How does a small protein grip an exposed strand edge, where backbone groups need hydrogen-bond partners and the flanking hydrophobic patches are ringed with charges? That is the problem posed by our target, a YubB ferredoxin-like domain-containing protein from Pedobacter.

Target sequence: MANHVFNEVNFHGPDSDLMVAAHFFEQMEACEPKTEEGQWPHFFIEMPKHFFAYIEAAHLPGMLRVEYQTDWYPNPEDLVIIASHFGLDFESSYVEHGNGYYGACRFRYDDGRFLHTWLQESDLMQIGYDDQKREYLYNELRFKFQGNCYNHVLKEKLDALEQHLGLSRGR

Starting minibinder, 78 residues: GREIILRVTVEREDLGGGNATYTVTVERISDDEIRPPDDPNTNDVIILADEDDDPEILAHAIESGVEVAIYFLRRRAQ

This is the structural model for those sequences.
């Protein structure tokens, strides 16, 4: 029995490319058999590939949001392969509740850099909880949902990394 | 068949405050390998981690980074 990892990814790029990527994810969800081999189109480069379970995709102006599950670990390398194929950027996050893994990734197609971080115990110790209001507390900010709080912290960590590396073009 | 030797380099940089980056690079080492020109689309994998990292998730993150780096190495060879 696998530990389930809940993955969320936002792809960014021209809407025409995002539309094709959305169709790609729709075809992956409709696959038979429900295996890595059945799910991935044959035209991808021969690489280790993982199965995307329970794919939900929503195309919005300038963004394609995809939610899915993987077993045991997140699969950001698969996301890089997909993003590179369609010429897209992405940000993703994942949560695995059994081991307490909460992480995030960024990929910039033009820059070609892939960034990955996760919440450490030291990060979690900075997050409080107001039992009375049922809110998560971080640096004077309040969050109704844990996921929003965790994603805020992960975004801060990735932004700081980009600034250190001189990769960020701004806000 | 001809063997291909890959060099995987993981470079750790201490950022201070308990943080470090791990940069993963994969190079093909062979007599046939031409030294690449500077490529503005470098695909270095950069992992931000803490001194107290869970060794299992760090190891997985590095493995994922190696797969990403190998993918782009294969793309350039085409």
């Amino acid at each position: 029995m696998a530990n389930h990892v809940f993955n969320e990814v936002n792809f960014h790029g021209p809407d025409s490319d995002l539309m094709v990527a959305a169709h790609f994810f729709e075809q992956m969800e409709a696959c038979e058999p429900k295996t890595e081999e059945g799910q991935w189109p044959h035209f991808f480069i021969e690489m280790p590939k993982h199965f995307f379970a329970y794919i939900e995709a929503a195309h919005l102006p300038g963004m394609l949001r995809v939610e899915y599950q993987t077993d045991w670990y997140p699969n950001p390398e698969d996301l890089v392969i997909i993003a590179s194929h369609f010429g897209l950027d992405f940000e993703s996050s994942y949560v695995e509740h059994g081991n307490g893994y909460y992480g995030a990734c960024r990929f910039r197609y033009d820059d070609g850099r892939f960034l990955h971080t996760w919440l450490q115990e030291s990060d979690l110790m900075q997050i409080g909880y107001d039992d009375q209001k049922r809110e998560y507390l971080y640096n004077e900010l309040r969050f109704k949902f844990q996921g929003n709080c965790y994603n805020h912290v992960l975004k801060e960590k990735l932004d700081a990394l980009e600034q250190h590396l001189g990769l960020s073009r701004g806000r | 068949g001809r063997e291909i030797i890959l060099r995987v380099t993981v470079e750790r940089e201490d950022l201070g405050g308990g943080n470090a980056t791990y940069t993963v690079t994969v190079e093909r080492i062979s007599d046939d390998e031409i030294r690449p020109p500077d490529d503005p689309n470098t695909n270095d994998v950069i992992i931000l981690a803490d001194e107290d990292d869970d060794p299992e998730i760090l190891a997985h993150a590095i493995e994922s980074g190696v797969e990403v780096a190998i993918y782009f190495l294969r793309r350039r060879a085409q």

The binder's third strand pairs with target Phe114 and His116, while its helix lies across target Tyr73, Glu77, Val80 and Trp118. All structures and outcomes here are computed, not measured. Each trial is compared with the parent sequence, the best design up to that point.

A colleague thinks that p.Leu15Gln, p.Pro36Ile and p.Asp53Ala together weaken binding; do you agree? No, predicted binding is far stronger, and this becomes the parent sequence. Binder residue 15, on the first strand, loses target His164. In the binder's loops, Ile36 finds no lasting partner, and Ala53 only grazes target Trp118 and Gln120, as aspartate does. The pose shifts, giving binder Glu3 a salt bridge to target Lys157 and setting binder Ile5 against target Leu161. No single substitution can take the credit.

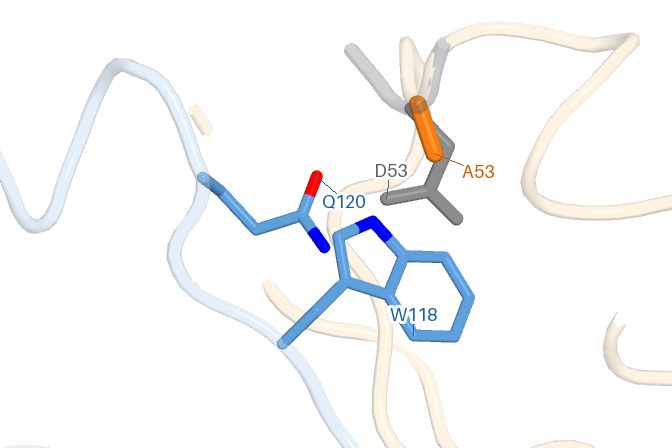
Binder p.Asp53Ala, with the old side chain gray, the new one orange, and target Trp118 and Gln120 blue. Only one of the repeated predictions is pictured each time, with dashes for its possible hydrogen bonds; the text counts only contacts that most of the models share.

How would you characterise the impact of p.Glu67Val, in the helix, on the bound state? It is predicted to be destabilised, so the parent sequence stays. Glutamate forms a salt bridge with target Lys49, whereas valine rests against target Glu77. A hydrophobic side chain probably suits this charged rim less well.

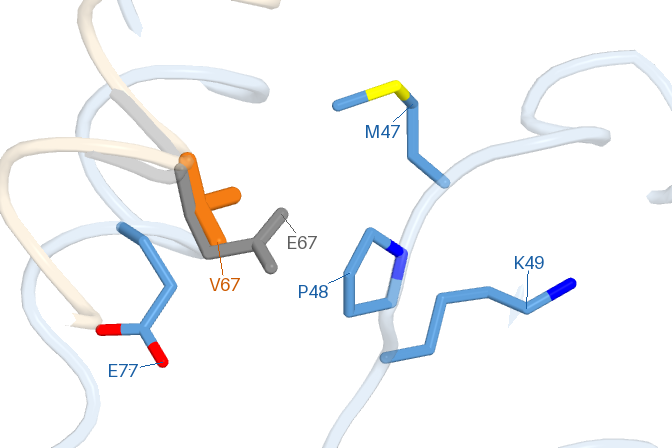
Binder p.Glu67Val with target Met47, Pro48, Lys49 and Glu77.

Would p.Leu48Trp, on the pairing strand, outcompete the parent sequence? No, it is predicted to lose heavily. Backbone hydrogen bonds to target His116 and Thr117 survive, but the side chain leaves target Lys157 for Ala160, Leu161 and His164. Binder Glu3 loses its salt bridge and binder Ile5 its packing, suggesting that the large ring crowds out its neighbours.

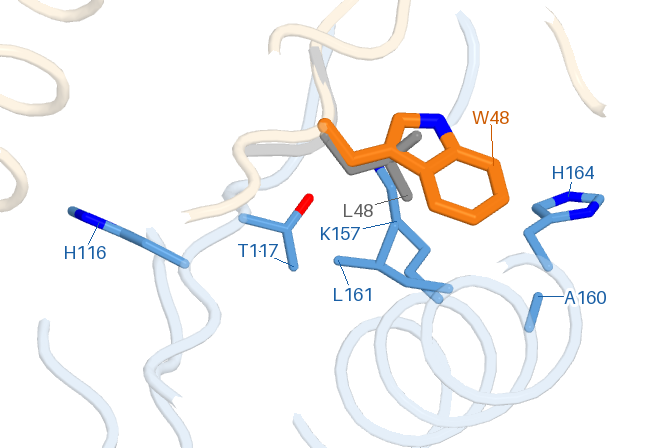
Binder p.Leu48Trp with target Lys157, Ala160, Leu161 and His164.

Is my colleague justified in expecting poorer binding from p.Leu48Tyr, p.Ile57Glu and p.Glu67Arg? Yes, predicted binding is far poorer. No reliable pose emerges, so we can reason only from the old contacts. Binder Leu48 lies against target Lys157, binder Ile57 covers target Tyr101 and Trp118, and binder Glu67 pairs with target Lys49. Extra bulk, a buried charge and a charge reversal could each contribute.

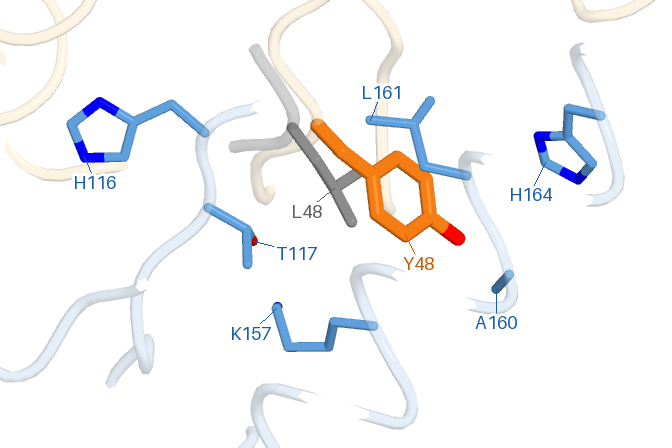
Binder p.Leu48Tyr with target His116, Thr117, Lys157 and Leu161.

What does p.Gln15Leu do to the bound state? The modelled complex is stabilised, and leucine, the starting residue, is carried forward. Glutamine has no steady partner, while leucine meets target His164, plausibly offering its ring a better nonpolar surface. Binder Asp44 also gains a backbone hydrogen bond to target Phe114, although binder Glu3 and Ile5 lose their contacts.

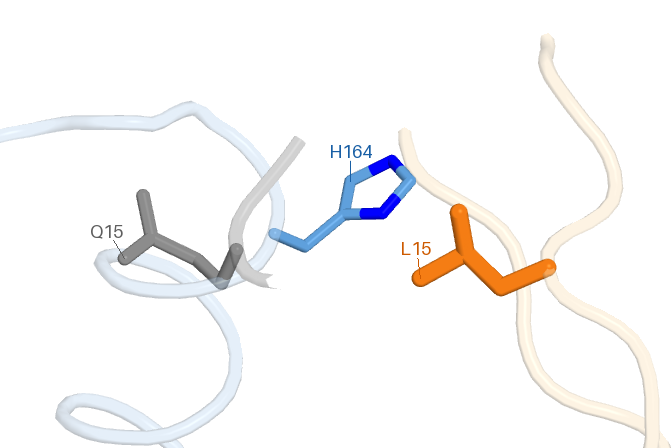
Binder p.Gln15Leu beside target His164, with the old binder laid onto the new pose.

Would a variant carrying p.Glu13Tyr, p.Leu15Pro and p.Ser64Val win the target from the parent sequence? Plausibly not; they are evenly matched in prediction, and nothing is kept. Both first-strand positions lose touch with target His164. In the helix, valine trades serine's hydrogen bond to target Glu77 for packing against that residue and target Phe114. Gains and losses may cancel.

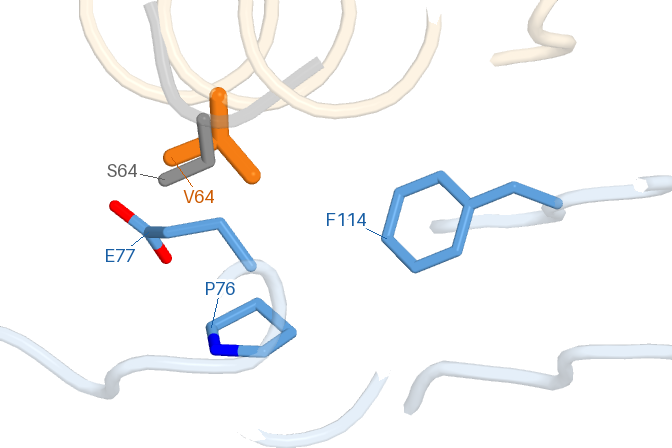
Binder p.Ser64Val with target Pro76, Glu77 and Phe114.

Is it true, as my colleague suspects, that p.Asp44Leu binds more poorly? No, computed binding is comparable, and aspartate stays. On the pairing strand, leucine keeps the contacts with target Arg113 and Phe114, adds a backbone hydrogen bond to target Gly112 and reaches target Leu167. The added contacts bring no evident benefit.

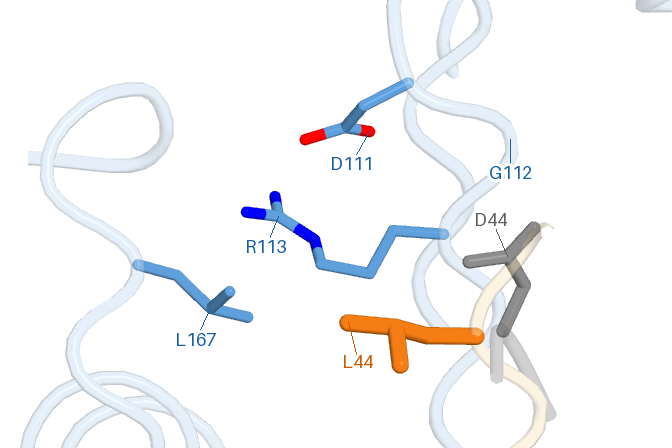
Binder p.Asp44Leu with target Gly112, Arg113 and Leu167.

How does the bound state respond to p.Ile46Asn, in the middle of that strand? It is greatly destabilised in the prediction. Both residues bond through their backbone to target Phe114 and His116, and both sit among target Leu115, Leu161 and Leu165. The likely difference is chemical: an amide gives up water to enter this pocket, and leucine side chains offer no hydrogen bonds in return.

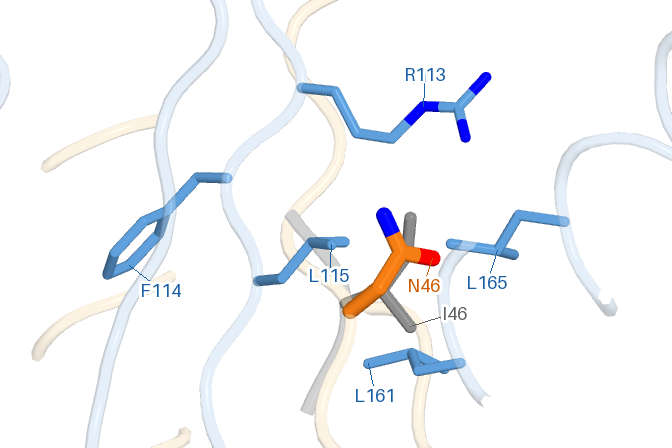
Binder p.Ile46Asn with target Phe114, Leu115, Leu161 and Leu165.

Could p.Ile46Tyr with p.Ala53Val outcompete the parent sequence? No, it is expected to lose by a wide margin. Tyrosine preserves the backbone pairing and the contact with target Leu165, but loses target Leu115 and Leu161. Valine settles more closely than alanine against target Trp118 and Gln120. A poor fit of tyrosine in the pocket seems the likelier cause, though the two are not separated.

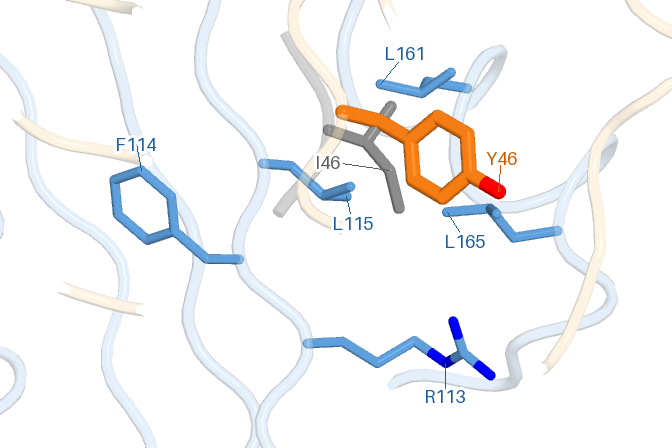
Binder p.Ile46Tyr with target Leu115, Leu161 and Leu165.

My colleague expects p.Tyr71Ala, in the helix, to weaken binding; what is your opinion? Predicted binding is actually stronger, and alanine joins the parent sequence. Tyrosine lies against target Ile81 and Ser84, whereas alanine just brushes Ile81. Binder Glu67 also regains its salt bridge to target Lys49. Perhaps removing the ring lets the helix seat more comfortably.

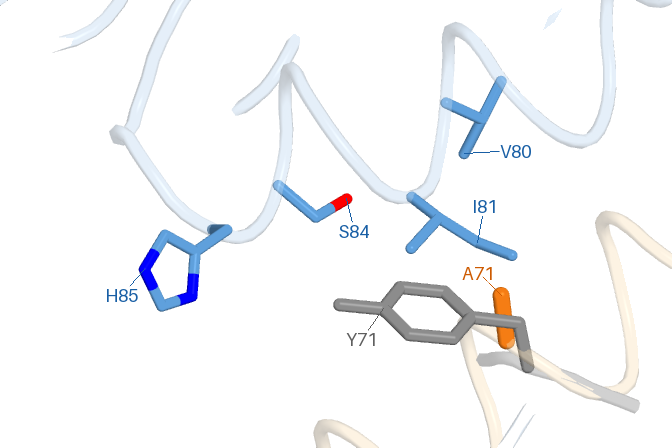
Binder p.Tyr71Ala with target Val80, Ile81, Ser84 and His85.

How would you describe the joint effect of p.Glu13Lys, p.Leu48Phe and p.Phe72Arg? The computed bound state is destabilised. Binder residue 13 loses a faint contact with target His164, while binder Phe48 keeps leucine's partners and adds target Leu161. In the helix, binder Arg72 retains target Gly112 but gives up Phe107 and Phe114. Lost aromatic packing could be responsible, as could bulk at binder position 48.

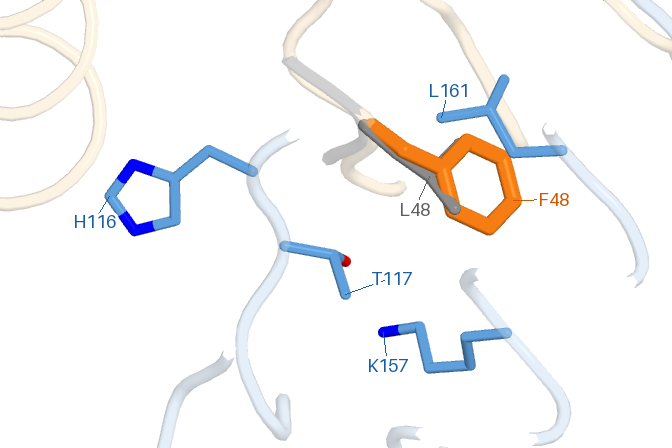
Binder p.Leu48Phe with target His116, Thr117, Lys157 and Leu161.

Would p.Asp50His, at the end of the pairing strand, displace the parent sequence from the target? Probably not; the prediction is a draw, and aspartate remains. Histidine keeps the backbone hydrogen bond and packing with target Gln120, and replaces a hydrogen bond to target Ser122 with simple contact. That bond appears dispensable.

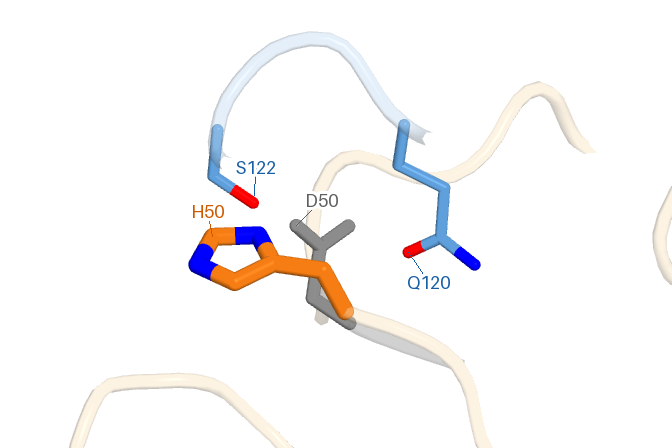
Binder p.Asp50His with target Gln120 and Ser122.

Should we believe my colleague that p.Thr42Asp binds less well? No, modelled binding is comparable, and threonine stays. At the start of the same strand, a glancing contact with target Arg169 gives way to one with target Asp111. Binder Glu67 loses its bridge to target Lys49 without apparent cost, so that bridge alone is unlikely to explain the result of p.Glu67Val.

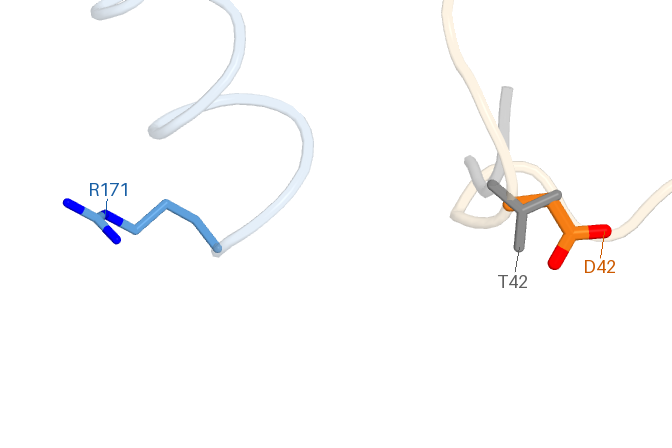
Binder p.Thr42Asp with target Arg171.

What becomes of the bound state with p.Ser30Glu and p.Asn43His? It is predicted to be destabilised. Binder loop residue 30 has no lasting target contact in either form. Histidine turns asparagine's light touch on target Gly112 into packing and a hydrogen bond, but neighbouring binder Asp44 loses its backbone bond to target Phe114. These contacts do not clearly explain the decline.

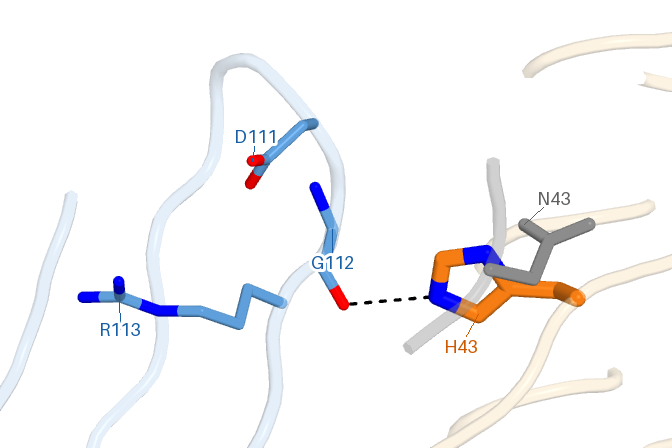
Binder p.Asn43His with target Asp111, Gly112 and Arg113.

Would p.Leu48Glu with p.Phe72Leu beat the parent sequence to the target? Plausibly not; their predicted binding is similar, and neither is kept. Glutamate preserves the backbone bonds, adds a hydrogen bond to target Thr117 and turns packing against target Lys157 into a salt bridge. Binder Leu72 holds target Phe107 and Gly112 but loses Phe114. Each may be tolerated, or one may offset the other.

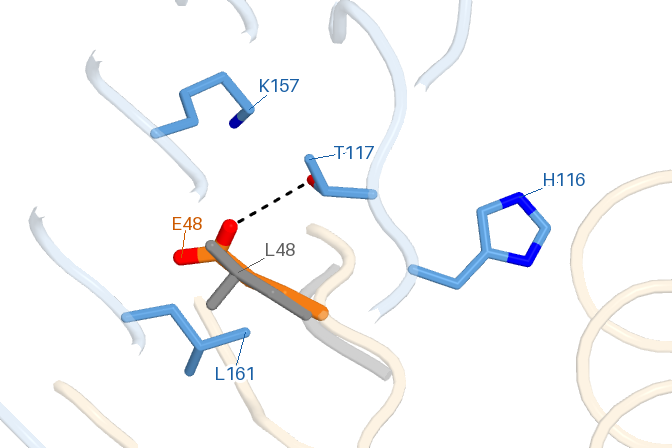
Binder p.Leu48Glu with target His116, Thr117, Lys157 and Leu161.

Do the helix substitutions p.His60Leu and p.Arg75Trp weaken binding, as my colleague supposes? No, predicted binding is stronger, and both are kept. Leucine, like histidine, rests on target Tyr73. Where arginine touches target Tyr109, tryptophan covers target Ser84 and His85. The pose shifts, restoring binder Glu3's bridge to target Lys157, while binder Leu15 leaves target His164 and binder Asp44 loses its backbone bond. Added nonpolar surface may help, but neither substitution is tested alone.

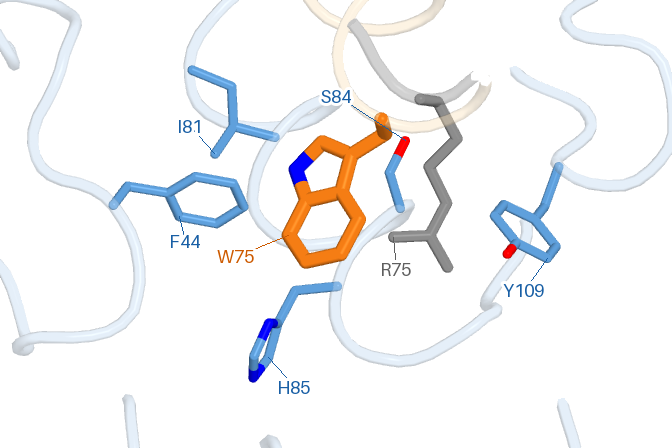
Binder p.Arg75Trp with target Ile81, Ser84, His85 and Tyr109.

This variant is the best overall, predicted to bind far better than the start, from which it differs by p.Pro36Ile, p.Asp53Ala, p.His60Leu, p.Tyr71Ala and p.Arg75Trp.

Final sequence: GREIILRVTVEREDLGGGNATYTVTVERISDDEIRIPDDPNTNDVIILADEDADPEILALAIESGVEVAIAFLRWRAQ

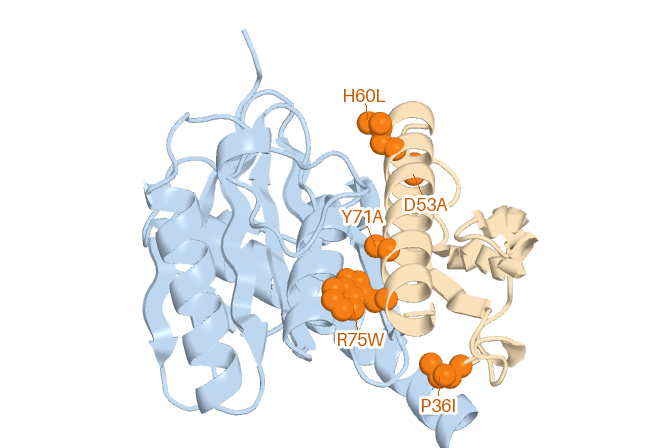
The final complex, with the target pale blue, the binder pale orange, and side chains that differ from the start as orange spheres.

What, then, does this target want? The predictions favour a strand paired with target Phe114 and His116 through binder positions 46 and 48. Isoleucine at 46 suits the target's leucine pocket, while asparagine and probably tyrosine do not. At 48 they favour leucine, or possibly glutamate, beside target Lys157; every variant with an aromatic ring there fares worse.

Around that strand, the favoured design covers target Trp118 with binder Ile47, Ala49, Ile57, Leu58 and Ala61, and target Phe114 with binder Val45 and Val68, though none of these is varied alone. Along the binder helix, the predictions prefer glutamate to valine at 67 and small alanine to tyrosine at 71. More tentatively, they favour hydrophobic residues at 60, 72 and 75. They give little reason to add contacts for their own sake, since a side chain's size and polarity seem to matter more than how many neighbours it touches.